The target was FAD synthase from Methanomicrobiales, possibly a single domain of it.

Target sequence: MIRVVATGTFDILHPGHLWYLEESAKLGDELYVIVARDANIRHKPRPVIPEEQRLVMVAALKPVTHAVLGDLEDMFRPIREIKPDIITLGCNQHFDPETLQKALEKQNIRAQVVRISEHSSSPFTSSRDIVRKIAELTHQRSQTRETKEQRECGAV

Starting binder sequence: SEEEDEEEEEAVAQLLFRLLMYYGDDDYDEDEEELERLLRRAEREFERLQRRLARRRARRRRRA

Here is the predicted structure of the unmutated complex.
Amino acid sequence: MIRVVATGTFDILHPGHLWYLEESAKLGDELYVIVARDANIRHKPRPVIPEEQRLVMVAALKPVTHAVLGDLEDMFRPIREIKPDIITLGCNQHFDPETLQKALEKQNIRAQVVRISEHSSSPFTSSRDIVRKIAELTHQRSQTRETKEQRECGAV
Amino acid sequence: SEEEDEEEEEAVAQLLFRLLMYYGDDDYDEDEEELERLLRRAEREFERLQRRLARRRARRRRRA
């Protein structure tokens, strides 16, 4: 039995998330997903979707066998409990996964680190693209309302 | 001390895991360059602490 662990925030779900999880699931027999806790997201804005709801959404995805929340204090504890053979990294960072493998070895975790490549034809590959589009649409809506108000005020 | 270095190494390992594992799905990153710099700094610090601990352990073995 080959166990695969995938991880992430999984805030606003998009097809890039599904691709990452589907490709991760192909590497083994069971896919466990560790969903980050809100409190452990410190170096970027807090997720829009609270952790319990993110967990429920991820658990419902077809490639996912089990979904669990991360540990508040020891990020490696869920890994030790799951005892995966493979840990997958997403596609959004351009650095060598060897650093993570060294950290895992120091924790006596003997899992292979595998990076999942991004599918280039996906319509959305990040929550950032979605947020950017929403902001763009909101700005256009505000400009349209302002122009309409100016036209109505200026009409004599 | 070796205990202090081990605690610091653990703290940096926890940070490194968070940066590598939880931010990999590209969620709400407003400044990818700043996050990348933080990650590289954490990687360097982890390696520095590993080397320091290895030297301390080697010296202890020679004294035994």

All structures and outcomes here were computed, so the verdicts reflect predicted interfaces rather than measured affinities.

Under Phe17Met/Leu20Tyr, predicted binding was better, and this candidate became the incumbent. In the binder's first helix, Met17 kept phenylalanine's contacts with target Met75, Phe76 and Ile79 and also reached Leu100 and Leu104. Tyr20, like leucine, lay against target Phe95 and Leu100. Flexible methionine may have filled this hydrophobic patch more fully, though neither mutation was tested alone.

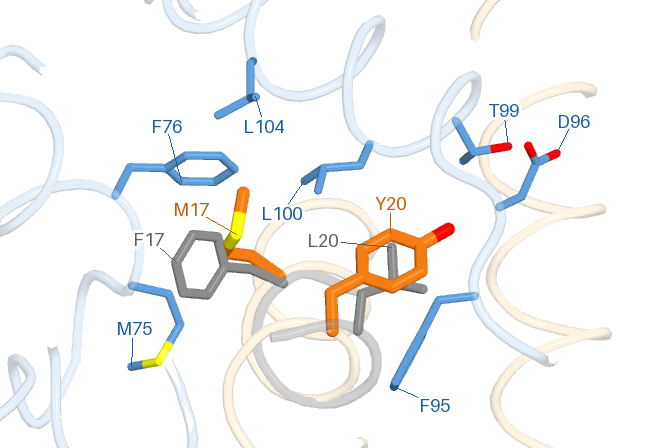
Phe17Met/Leu20Tyr near target Met75, Phe76, Phe95, Leu100 and Leu104, with old side chains gray, new ones orange and target residues blue. These views use one predicted model apiece and draw its polar contacts as dashes; the text goes by what most predictions agree on, which may be fewer bonds.

Asp26Ala yielded a binder predicted to grip about as firmly as the incumbent, and was not kept. This loop aspartate had hydrogen-bonded to target His14, His17 and Ser127, whereas alanine only grazed Thr125. Binder Asp27 picked up bonds to Ser127, perhaps compensating.

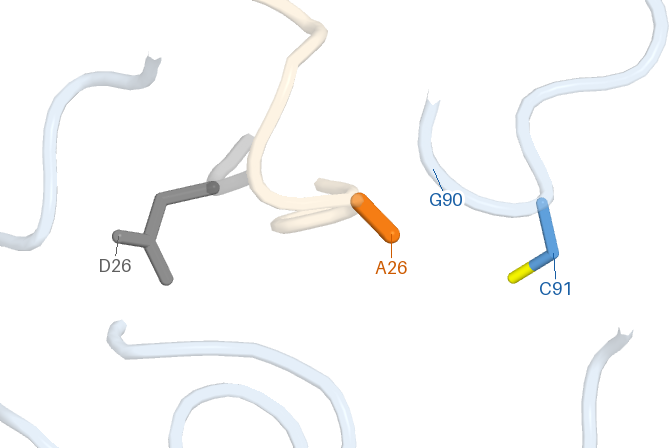
Asp26Ala, with the old binder overlaid on the new pose, beside target Gly90 and Cys91.

With Met17Leu/Met21Gln, the binder was expected to bind far less tightly, and the pair was dropped. No reliable pose emerged. Binder Met21 had nestled against target Thr7, Ile34 and Met75, a largely nonpolar site where burying an amide could be costly, although leucine at 17 may have shared the blame.

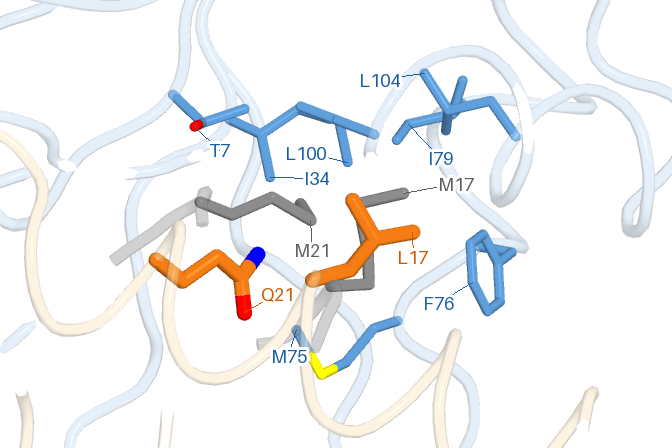
Met17Leu/Met21Gln with target Thr7, Ile34, Met75, Phe76 and Leu100.

The computed effect of Arg57Trp was reduced target engagement, so the incumbent stood. Arginine, in the binder's second helix, had sat near the like-charged target Lys106, and tryptophan found no consistent partner. Removing a repulsion might have been expected to help, and the contacts did not explain the loss.

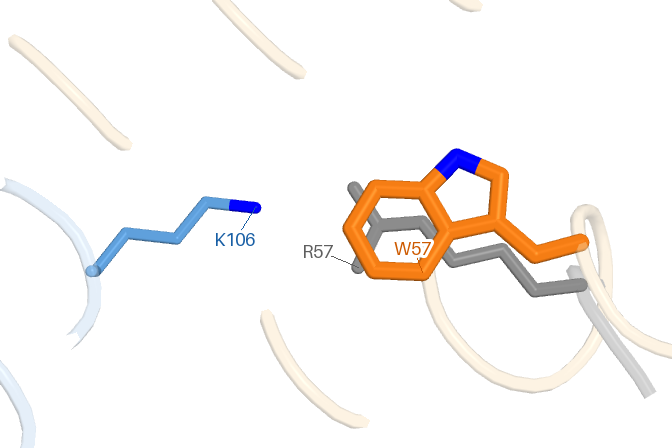
Arg57Trp and target Lys106.

Under Gly24Asn/Asp26Asn/Leu35Gly, predicted binding was essentially unaffected, and the incumbent stayed. In the binder's loop, Asn24 added hydrogen bonds to target Thr7, Tyr20, Thr88 and Gly90. Asn26 gave up aspartate's bonds to rest on target Asn92, while binder Asp27 took over His14 and His17. Gly35 lost leucine's contact with target His43. Gains and losses may have cancelled.

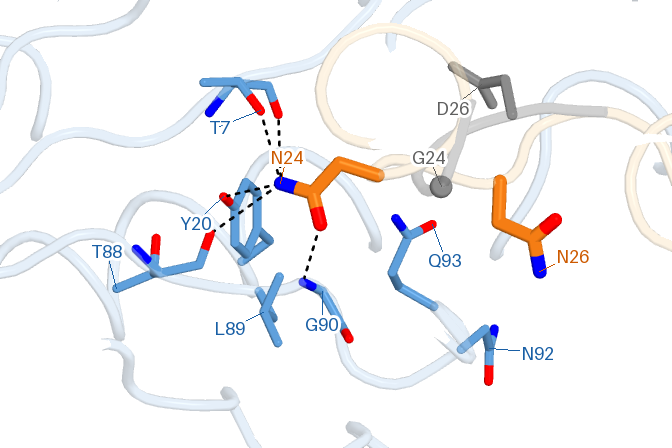
Gly24Asn and Asp26Asn with target Thr7, Tyr20, Thr88, Gly90 and Asn92.

Tyr23Phe/Gln50Asn gave a modelled grip about as firm as the incumbent's, and was set aside. Without its hydroxyl, the binder's ring at 23 lost hydrogen bonds to the backbone of target Arg42 and His43 and moved over to Gln93 and Phe95. Binder Asn50 bonded to target Lys106, which glutamine had only brushed.

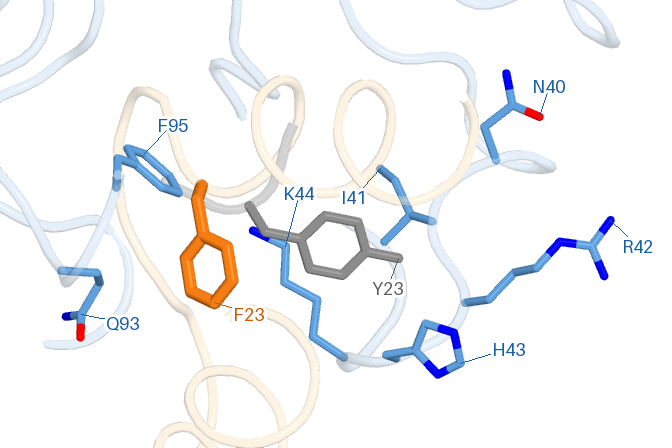
Tyr23Phe with target Arg42, His43, Gln93 and Phe95.

With Leu19Pro/Glu32Lys/Leu39Tyr, much weaker binding was expected, and the candidate was rejected. Its placement was too uncertain to assign contacts. Binder Leu19 and Glu32 had scarcely met the target, while Leu39 had leaned on target His94 and Phe95. Proline lacks the amide hydrogen a helix needs and plausibly distorted the first helix, but the charge reversal and bulkier ring could also have mattered.

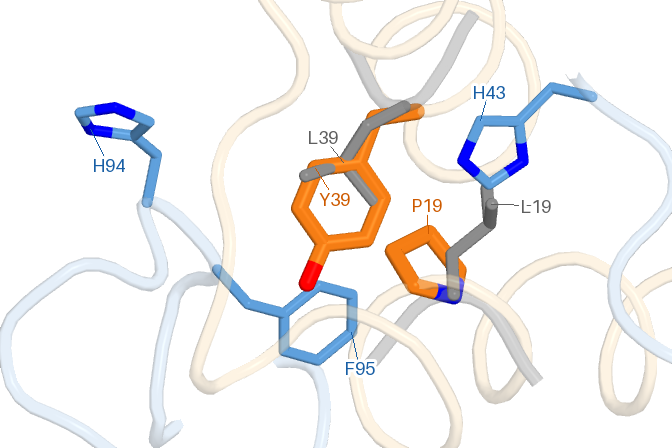
Leu19Pro and Leu39Tyr with target His43, His94 and Phe95.

For Met21Leu/Glu47Asp, computed engagement was comparable to the incumbent's, and neither mutation was retained. Leu21 held target Thr7, Met75 and the backbone bond to Gly8 but lost Ile34, suggesting that another aliphatic residue was tolerable here. In the second helix, Asp47 exchanged a hydrogen bond to target Thr99 and an unfavorable approach to Asp96 for a salt bridge with Lys102, without net benefit.

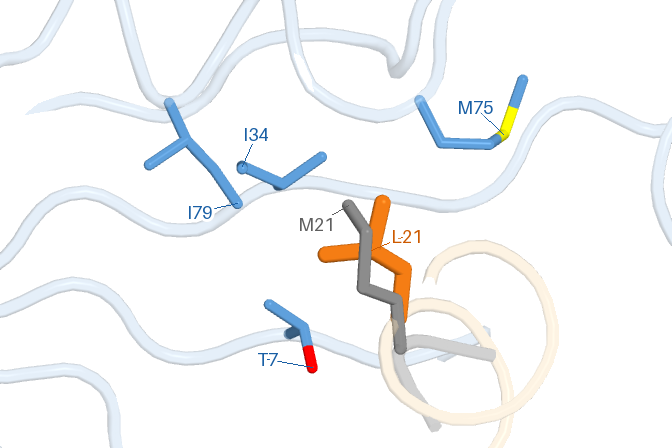
Met21Leu with target Thr7, Ile34, Met75 and Ile79.

Under Tyr20Trp/Asp27Ala/Leu38Phe, predicted binding was far worse, and the set was discarded. No dependable pose remained. Tryptophan may have been too large for tyrosine's place beside target Phe95 and Leu100. However, alanine also removed the loop carboxylate that had stepped in when Asp26 was mutated, and phenylalanine enlarged a contact with target His43, so the cause stayed unresolved.

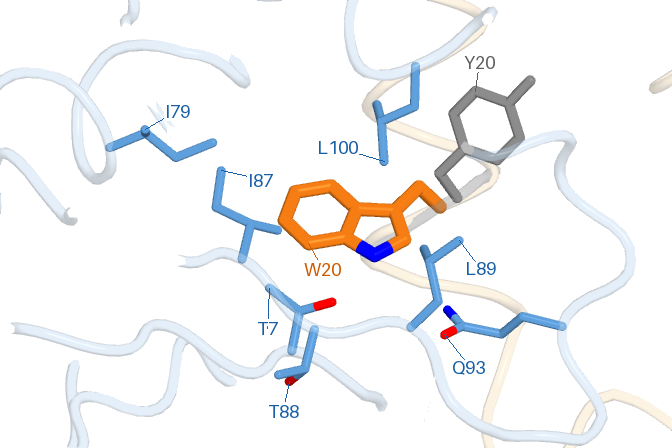
Tyr20Trp with target Thr7, Ile87, Leu89 and Leu100.

Tyr22Glu yielded a binder predicted to grip more firmly, and it became the incumbent. At the end of the first helix, tyrosine had rested against target Gly8, Ile34, Ala36, Asn40 and Ile41. Glutamate kept Ile41 and hydrogen-bonded to the backbone of target Arg42, His43 and Lys44, as well as the His43 side chain. A loop offering backbone amides is a natural home for a carboxylate, which likely explained the gain.

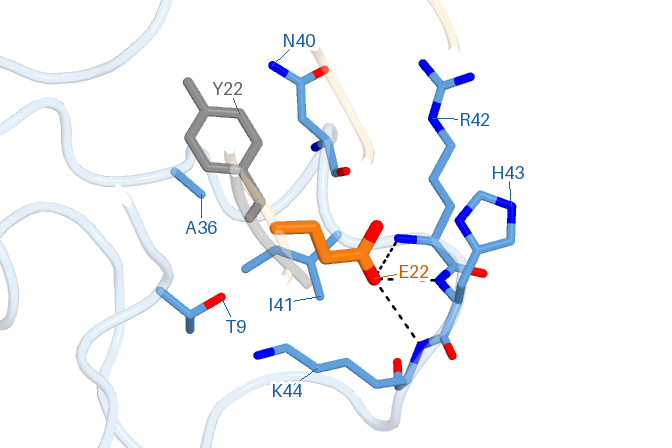
Tyr22Glu with target Ile41, Arg42, His43 and Lys44.

With Glu22Leu/Leu35Thr, the binder was expected to bind less tightly, and the incumbent held. Leu22 retained target Ile41 and a backbone bond to Thr9 but lost every hydrogen bond to the Arg42–Lys44 loop. Binder position 35 had no lasting contact before or after, pointing to the missing carboxylate as the likelier cause.

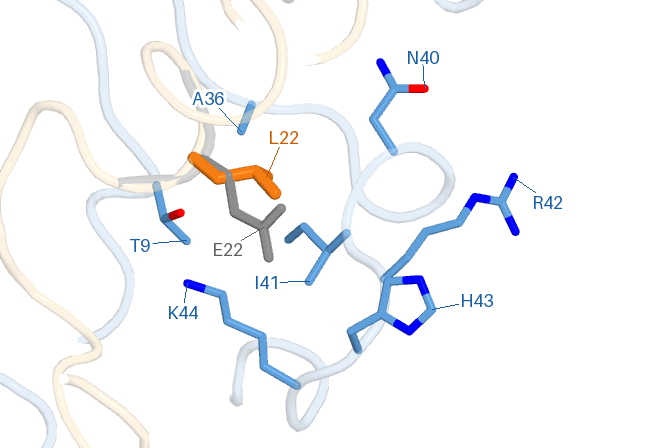
Glu22Leu with target Thr9, Ile41, Arg42, His43 and Lys44.

The modelled effect of Glu9Asp/Glu10Asp was weaker engagement, and both glutamates stayed. Early in the first helix, Asp9 preserved the salt bridge to target Lys106 but no longer lay against it, and Asp10 lost the hydrogen bond to Gln107. With charge unchanged, shorter reach or aspartate's poorer helix propensity may have been responsible.

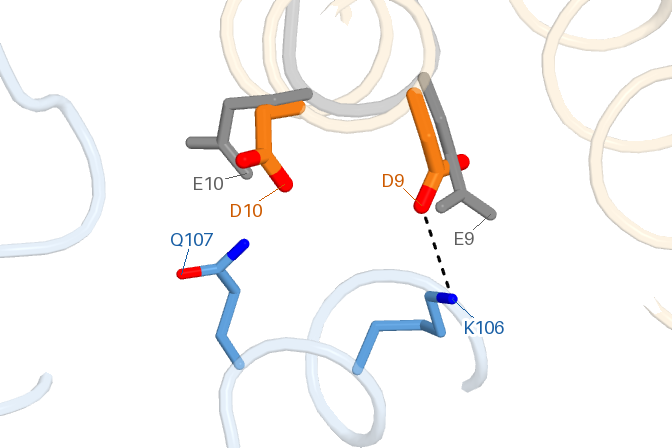
Glu9Asp/Glu10Asp with target Lys106 and Gln107.

Under Glu9Arg/Gln14Ala, predicted binding was worse, and the pair was not adopted. Arg9 turned the salt bridge with target Lys106 into a meeting of positive charges. Ala14 lost glutamine's hydrogen bonds to target Asp74 and the Met75 backbone, along with most of its contact with Phe76. Binder Glu10 also let go of target Gln107. Either mutation could have hurt.

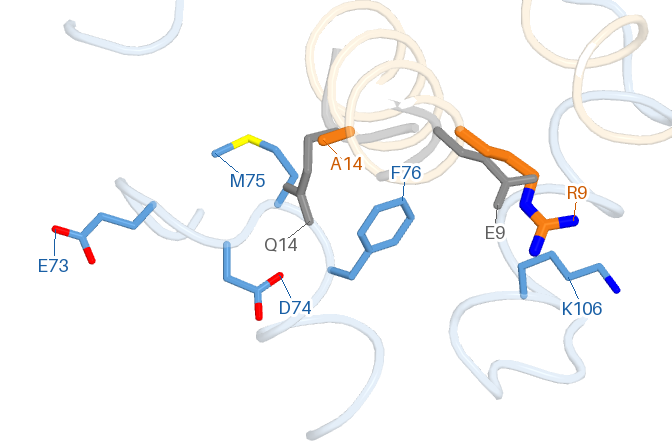
Glu9Arg/Gln14Ala with target Asp74, Met75, Phe76 and Lys106.

Glu30Leu/Glu32Tyr/Glu43Leu produced a binder predicted to grip far less firmly, and was dropped. Leu30, in the binder's loop, traded a salt bridge with target Arg128 for contact with Lys44 and Pro45. In the second helix, Tyr32 settled against target His94, and Leu43 kept Thr99 but lost a hydrogen bond to the Asp96 backbone. The added nonpolar contact apparently could not replace the polar interactions.

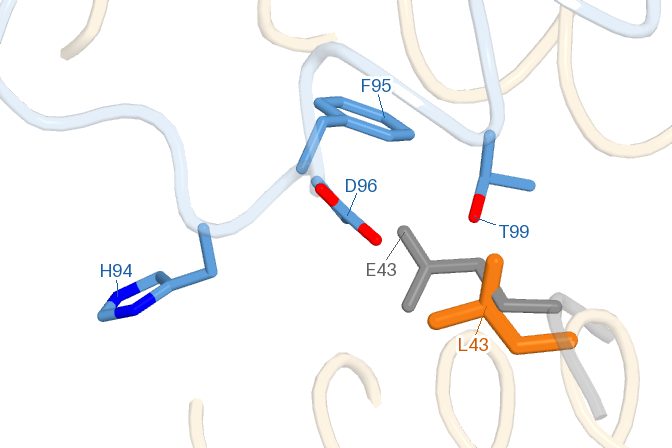
Glu43Leu with target His94, Phe95, Asp96 and Thr99.

With Tyr23Phe/Leu39Ile, tighter binding was expected, making this the incumbent. Phe23 lost tyrosine's hydrogen bond to target His43, but stayed against His43 and Lys44 and gained a backbone bond to Gln93. Ile39 kept target Phe95 while releasing His94. Tyr23Phe had appeared earlier in a neutral pair. Binder Glu22, now bonding to the same target loop, may have made the hydroxyl redundant, or Ile39 may have supplied the gain.

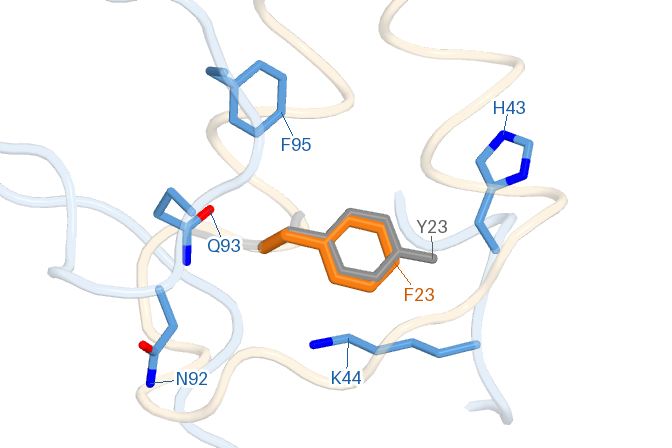
Tyr23Phe with target His43, Lys44, Gln93 and Phe95.

For Glu7Val/Met21Ile/Asp26Gly, computed engagement improved, and the candidate replaced the incumbent. Ile21 kept target Thr7, Ile34 and Met75 and exchanged Ile79 for Ala36. Binder position 7 had no stable contact either way, and position 26 remained peripheral. Nearby, binder Tyr20 and Glu22 gained backbone bonds to target Thr7 and Thr9, respectively. Branched isoleucine or a more flexible loop may have seated the helix end better, but no mutation was isolated.

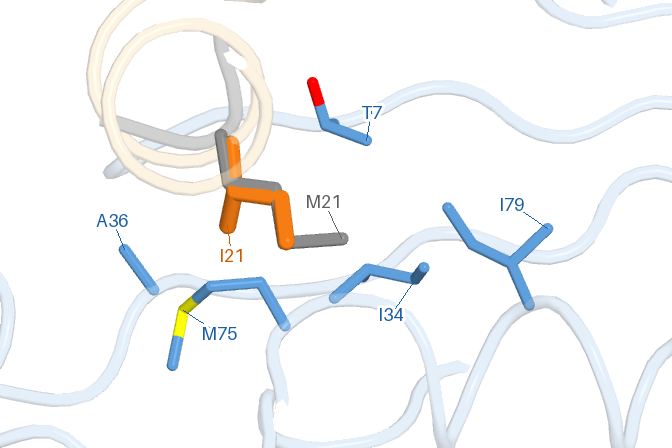
Met21Ile with target Thr7, Ile34, Ala36, Met75 and Ile79.

That candidate was the best overall, with a confidently modelled interface and far better predicted binding than the start. It carried Glu7Val/Phe17Met/Leu20Tyr/Met21Ile/Tyr22Glu/Tyr23Phe/Asp26Gly/Leu39Ile.

Final binder sequence: SEEEDEVEEEAVAQLLMRLYIEFGDGDYDEDEEELERLIRRAEREFERLQRRLARRRARRRRRA

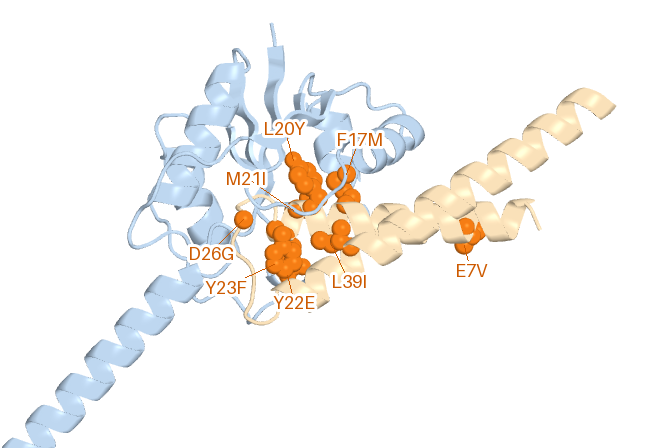
The final complex, with the target pale blue, the binder pale orange and side chains that differ from the start as orange spheres.

The predictions favored a binder whose first helix supplied a hydrophobic core: methionine at 17 against target Met75, Phe76 and Ile79, tyrosine at 20 against Leu89, Phe95 and Leu100, and an aliphatic residue at 21 against Thr7, Ile34 and Met75. Phe23 and Ile39 flanked this core. The clearest single preference was glutamate at 22, bonding to the target's Arg42–His43 backbone. Binder Asp25 and Asp27, present throughout, finished bonded to target Thr9, Phe10, His14, His17 and Ser127, while position 26 accepted several substitutes.

At the edges, the predictions favored keeping long polar side chains: Glu9 by target Lys106, Glu10 by Gln107, Gln14 by Asp74, and Glu43 by the Asp96 backbone. They disfavored tryptophan at 57 and combinations that shortened these edge residues, put positive charge beside Lys106, replaced interface glutamates with hydrophobic residues, or introduced proline at 19, tryptophan at 20 or glutamine at 21.